# Minibinder design against a DNA-damage-inducible protein D family protein

A tryptophan, the only one in the target sequence, marks a mostly helical site where hydrophobic side chains lie among charged and polar ones. The target is a DNA-damage-inducible protein D family protein from Bacillota, possibly just one domain of it, and the binder is an 85-residue minibinder. All structures and binding outcomes here are computed predictions rather than measurements.

Target sequence: MKTEEDLVCGDIKQWNQLLVETAHDAGVITNEEFAIFQNAGYMGLYGGLDVEDIHDRKGLTARQRILDYMGSIELIVNLFRISQTEEKLRKDKVESAEAATKVHYSVGKEVRSAIEKIGGTMPEDLPVPEKSIQQIEKEQMKRLKDKAKKGKLMLDE

Starting binder: SLSPEDFERFERAYDRAREIMKNFPGSGSTRQVAKRALIVVGMSGDEELFAAAESEARDAANDPEGILRVSLRLVREAEERLRRQ

The starting binder has no reliable placement on the target. Each step makes one or two swaps in the working design, the best binder so far, and is compared with it.

Step 1. Leu74 to Phe, in binder helix 4, scores above the starting design. The binder now takes a defined position, although Phe74 makes no lasting contact with the target. The contacts do not explain the gain, which may come indirectly through the binder's own packing. This becomes the working design.

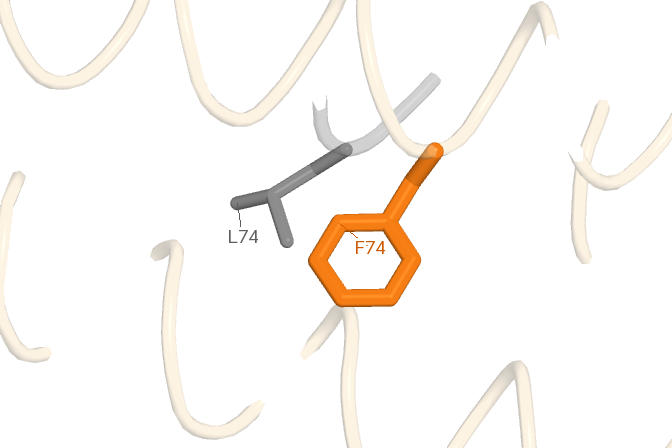
Leu74 to Phe, with no target residue near enough to draw; close-ups show old side chains in gray, new ones in orange and target residues in blue. Dashes in these pictures mark polar contacts in a single prediction; the discussion ignores those that don't recur across predictions.

Step 2. Val33 to Ile with Arg36 to Ala, both in helix 2, is predicted to bind more weakly, and the placement becomes uncertain. Val33 rests on target Phe80, while Arg36 hydrogen-bonds to the backbone of target Gly10 and lies against Ile76. Alanine cannot make that bond and isoleucine may crowd Phe80, so either could be responsible. Neither is kept.

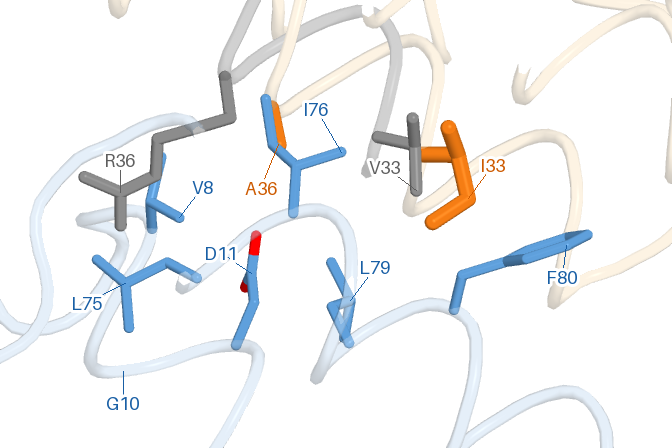
Val33 to Ile and Arg36 to Ala, with target Gly10, Ile76 and Phe80.

Step 3. Leu68 to Phe, in helix 4, scores below the working design and is dropped. Leucine sits against target Phe80 and Val111, whereas the variant has no dependable pose. Both side chains are hydrophobic, which suggests that the rigid ring is the wrong size or shape for this patch.

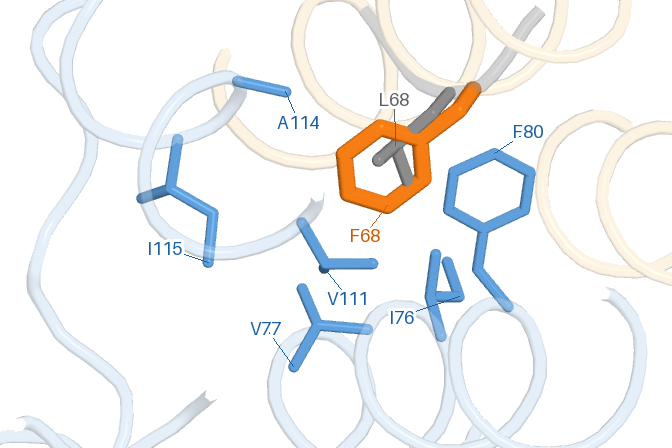
Leu68 to Phe, with target Phe80, Val111 and their neighbors.

Step 4. With Lys35 to Asp and Arg36 to Glu, the binder is predicted to bind more weakly and finds no settled position. The original helix 2 side chains donate hydrogen bonds to the target backbone at Asp6 and Gly10. Carboxylates cannot do this and may be repelled by target Asp6 and Asp11. Both basic residues stay.

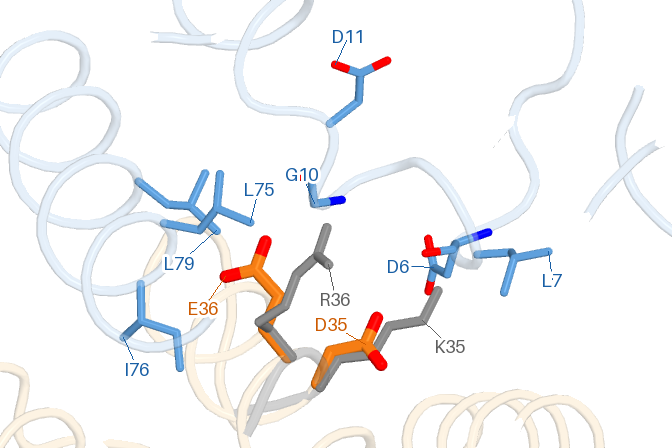
Lys35 to Asp and Arg36 to Glu, laid onto the earlier pose, with target Asp6, Gly10 and Asp11.

Step 5. Arg76 to Val, in helix 4, scores level with the working design. A hydrogen bond to the backbone of target Ile118 gives way to packing on Ile73. Binder Glu79 also reaches Ile73, and binder Ser29 trades its bond to target Ser83 for one to Glu87, while binder Phe7 and Arg69 lose packing. These changes appear to cancel, and the swap is not adopted.

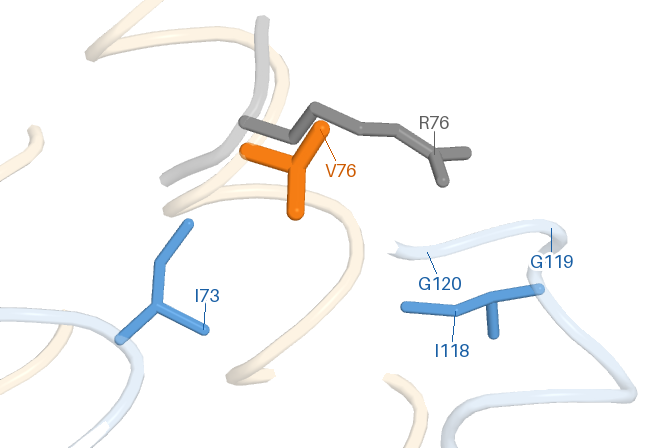
Arg76 to Val, with target Ile73, Ile118, Gly119 and Gly120.

Step 6. Ala37 to Ser with Glu79 to Ile scores far below the working design, leaving the binding position unresolved. Ala37 in helix 2 only grazes target Ile76, and Glu79 in helix 4 only grazes Ser72 and Ile73. Such light contacts do not account for so large a fall. Both swaps are discarded.

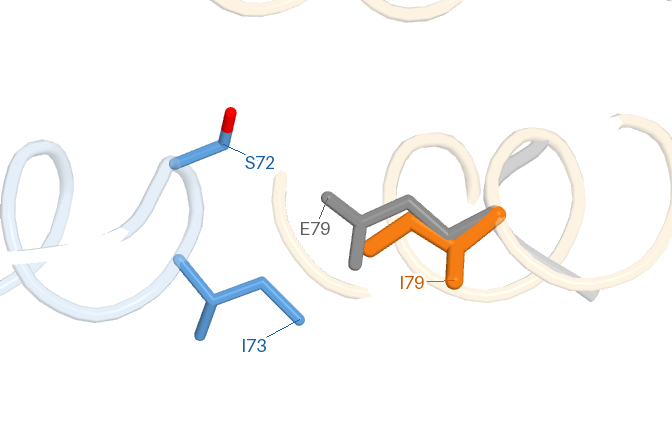
Glu79 to Ile, laid onto the earlier pose, with target Ser72 and Ile73.

Step 7. Phe10 to Ile with Leu72 to Ser makes no appreciable difference to the score. Phe10 in helix 1 lies on target Gln140, and Leu72 in helix 4 covers Ile76, Val77 and Ile118; their smaller replacements only brush the target. The binder shifts, and its Ser29 gives up bonds to target Ser83 and Gln84. New contacts may compensate, including a salt bridge from binder Arg36 to target Asp11. The working design stands.

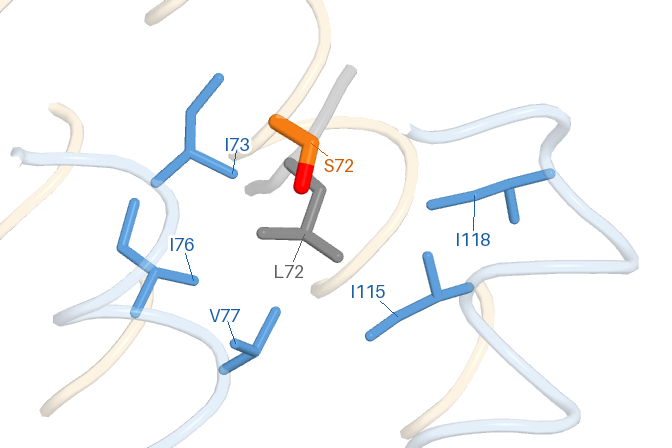
Leu72 to Ser, with target Ile73, Ile76, Val77, Ile115 and Ile118.

Step 8. Glu65 to Leu, in helix 4, is predicted to bind about as tightly as the working design. Leucine packs against target Phe80, which glutamate hardly reaches, but binder Leu2 leaves target Gln140. A nonpolar side chain suits the aromatic ring, yet brings no net gain alone and is set aside.

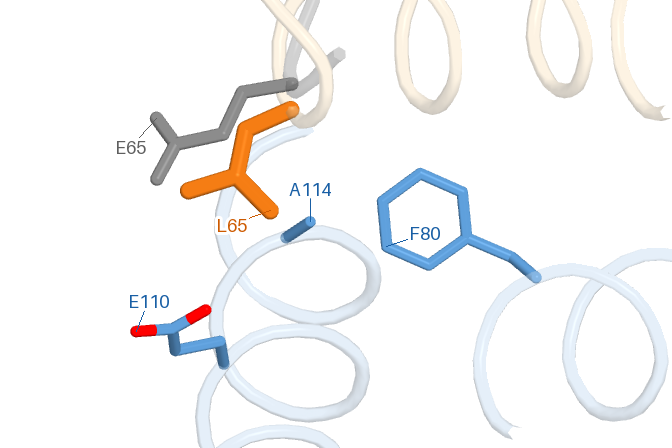
Glu65 to Leu, with target Phe80, Glu110 and Ala114.

Step 9. Ser1 to Gln with Lys35 to Leu scores below the working design and yields no trustworthy pose. Ser1, at the binder's N-terminus, just skims target Lys131 and Glu139. Leucine cannot replace the hydrogen bond from Lys35 to the backbone of target Asp6, a plausible but unisolated cause. The pair is dropped.

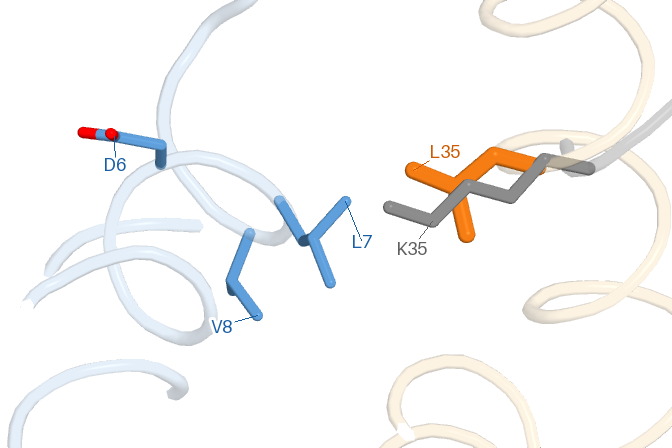
Lys35 to Leu, with target Asp6, Leu7 and Val8.

Step 10. Weaker binding is predicted for Glu11 to Arg with Arg76 to Met, and the placement is again uncertain. Glu11 in helix 1 lies against target Leu144 and forms a salt bridge with Lys147, which arginine would tend to repel. Methionine forfeits the bond to target Ile118, but valine did so without cost in step 5, making the charge reversal the likelier culprit. Neither swap is retained.

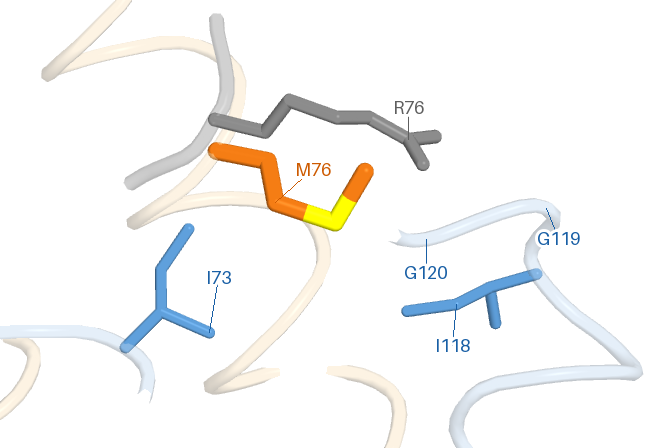
Arg76 to Met, with target Ile73, Ile118, Gly119 and Gly120.

Step 11. Glu11 to Ile with Arg76 to Ser falls far below the working design in score, with no clear pose. Isoleucine cannot pair with target Lys147, and serine is probably too short to reach the Ile118 backbone or replace that bond with packing. Their separate effects are unknown, and both are rejected.

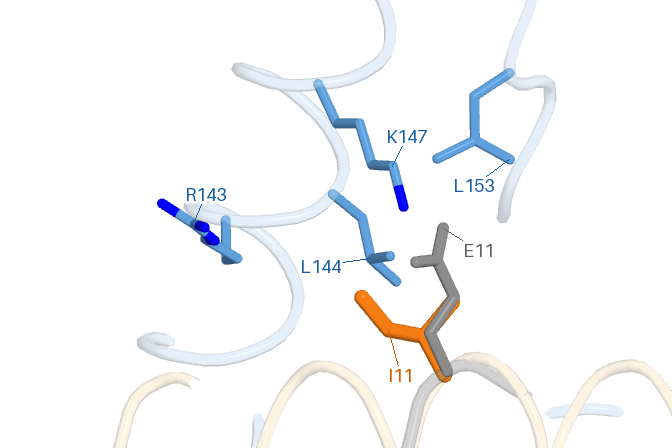
Glu11 to Ile, laid onto the earlier pose, with target Arg143, Leu144 and Lys147.

Step 12. Tyr14 to Phe with Leu68 to Val is predicted to bind far more weakly, and the model cannot place it with confidence. Tyr14 in helix 1 only brushes target Leu7, while Leu68 packs on Phe80 and Val111. The shorter valine may leave a gap there, although loss of the tyrosine hydroxyl could also matter. The working design is unchanged.

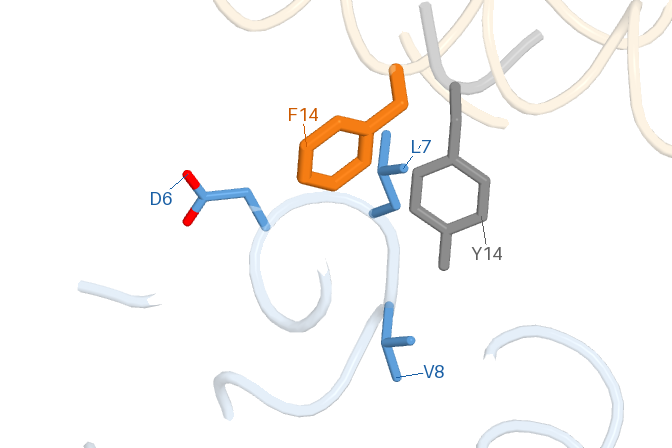
Tyr14 to Phe, with target Asp6, Leu7 and Val8.

Step 13. Glu11 to Met with Val33 to Ser scores on a par with the working design. The binder adopts a different pose: the salt bridge to target Lys147 and the packing of Val33 on Phe80 disappear, Met11 grazes target Ile76, and Ser33 hydrogen-bonds to target Gln14. The tie therefore says little about these swaps in the previous pose. They are not carried forward.

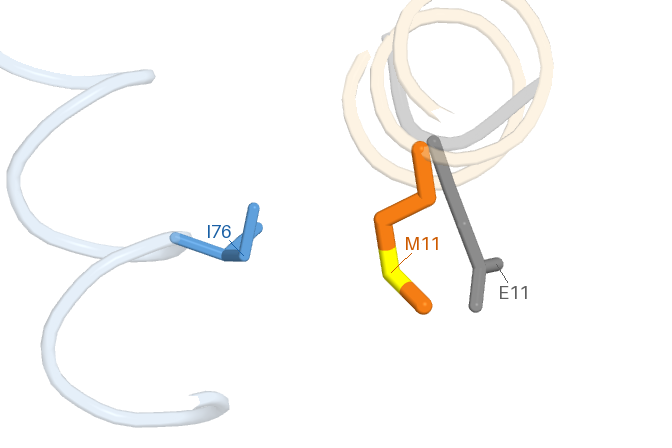
Glu11 to Met, with the old binder laid onto the new pose, beside target Ile76.

Step 14. Phe7 to Gln with Glu65 to Leu is predicted to bind more tightly. Phe7 in helix 1 packs on target Gln140 and Arg143, whereas glutamine only brushes Arg143. Leu65 now meets target Phe80 and Glu110, binder Arg31 and Pro64 gain packing on target Val8 and Gln84, and binder Leu2 loses Gln140. Since Leu65 alone was neutral, Gln7 seems to contribute, alone or with it, perhaps by suiting its polar surroundings. Both enter the working design.

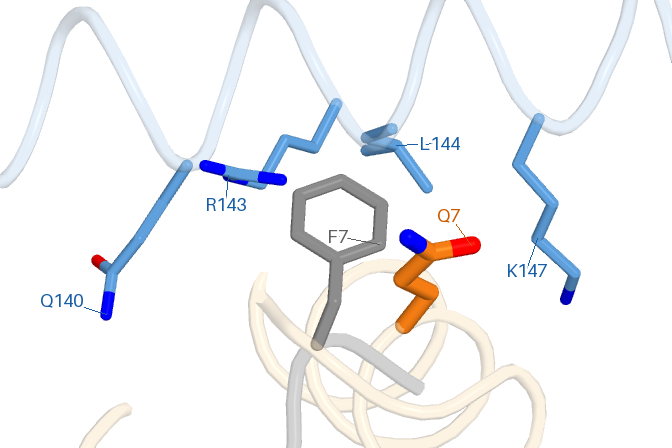
Phe7 to Gln, with target Gln140, Arg143, Leu144 and Lys147.

Step 15. Asp6 to Glu with Gln32 to Ser scores far above the working design. Position 6 in helix 1 has no persistent target contact either way. In helix 2, serine keeps glutamine's hydrogen bond and packing with target Trp15 but gives up Val8 and Leu79. Binder Leu2, Glu11 and Tyr14 gain packing on target Gln140, Lys147 and Leu144, respectively. The shorter side chain may let the binder seat better, though neither swap is tested alone. Both are carried forward.

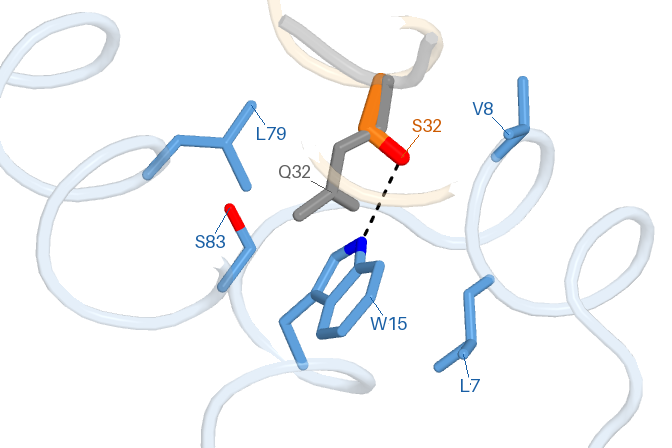
Gln32 to Ser, with target Val8, Trp15 and Leu79.

Step 16. Ser29 to Ala with Arg69 to Glu scores below the working design. In helix 2, Ser29 hydrogen-bonds to target Ser83 and Gln84 and, through its backbone, to Glu87; alanine merely rests on Ser83. In helix 4, Glu69 keeps the packing on target Ile118 and adds a salt bridge with Lys117. Binder Met21 gains packing, while Arg36 and Leu72 lose some. The lost bonds probably outweigh the new ion pair, and the pair is dropped.

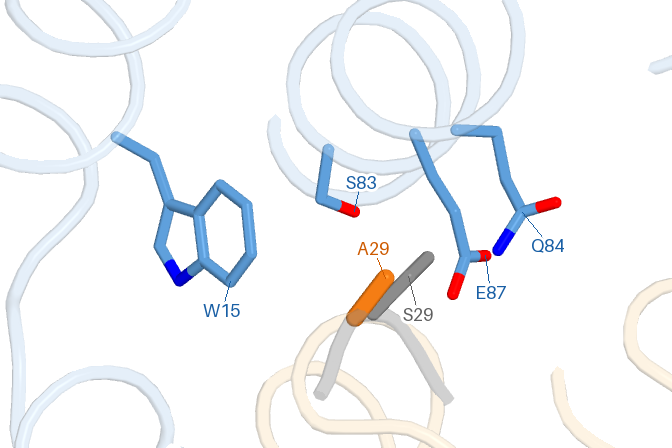
Ser29 to Ala, with target Trp15, Ser83, Gln84 and Glu87.

Step 17. Far weaker binding is predicted for Gln7 to Arg with Leu68 to Asn, which has no reliable pose. In the working design, Gln7 now hydrogen-bonds to the backbone of target Gln140 and packs on Arg143, where another arginine could be repelled. Asparagine brings a polar amide to the patch formed by target Phe80 and Val111. Either could hurt, and neither is kept.

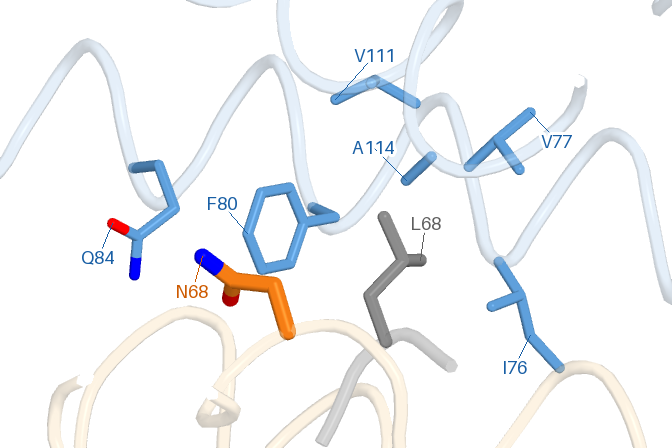
Leu68 to Asn, laid onto the earlier pose, with target Phe80, Val111 and their neighbors.

The best design overall comes from step 15 and carries Asp6 to Glu, Phe7 to Gln, Gln32 to Ser, Glu65 to Leu and Leu74 to Phe. It scores far above the start, with a confidently predicted interface.

Final binder: SLSPEEQERFERAYDRAREIMKNFPGSGSTRSVAKRALIVVGMSGDEELFAAAESEARDAANDPLGILRVSLRFVREAEERLRRQ

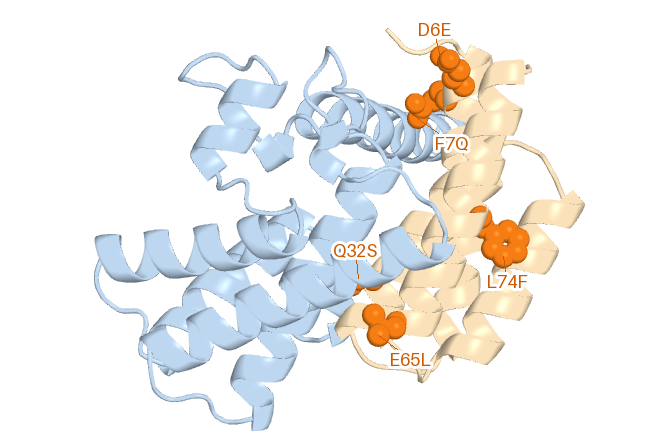
The final complex, with the target pale blue, the binder pale orange and side chains that differ from the start as orange spheres.

Against this target, the predictions favor aliphatic side chains over the patch formed by target Ile73, Ile76, Val77, Phe80, Val111 and Ile118. Binder Val33, Leu65, Leu68 and Leu72 supply them. Leucine looks best at 68, since every variant with a larger, smaller or polar residue there scores lower, though only phenylalanine is tested alone.

In helix 2, they favor small hydroxyl side chains at 29, facing target Ser83, Gln84 and Glu87, and at 32, against Trp15. Basic residues suit the acidic surface nearby: binder Arg31 pairs with target Glu5, and Arg36 with Asp11 and Glu137. In helix 1, binder Gln7 and Glu11 complement target Gln140 and Lys147, while Phe10 and Tyr14 cover target Met141 and Leu144. Phe74 is worth keeping despite its lack of target contact.

Mostly on the evidence of paired swaps, the predictions argue against removing the positive charges at binder positions 35 and 36, placing arginine at 7 or 11, losing the hydroxyl at 29, or combining serine at 37 with isoleucine at 79.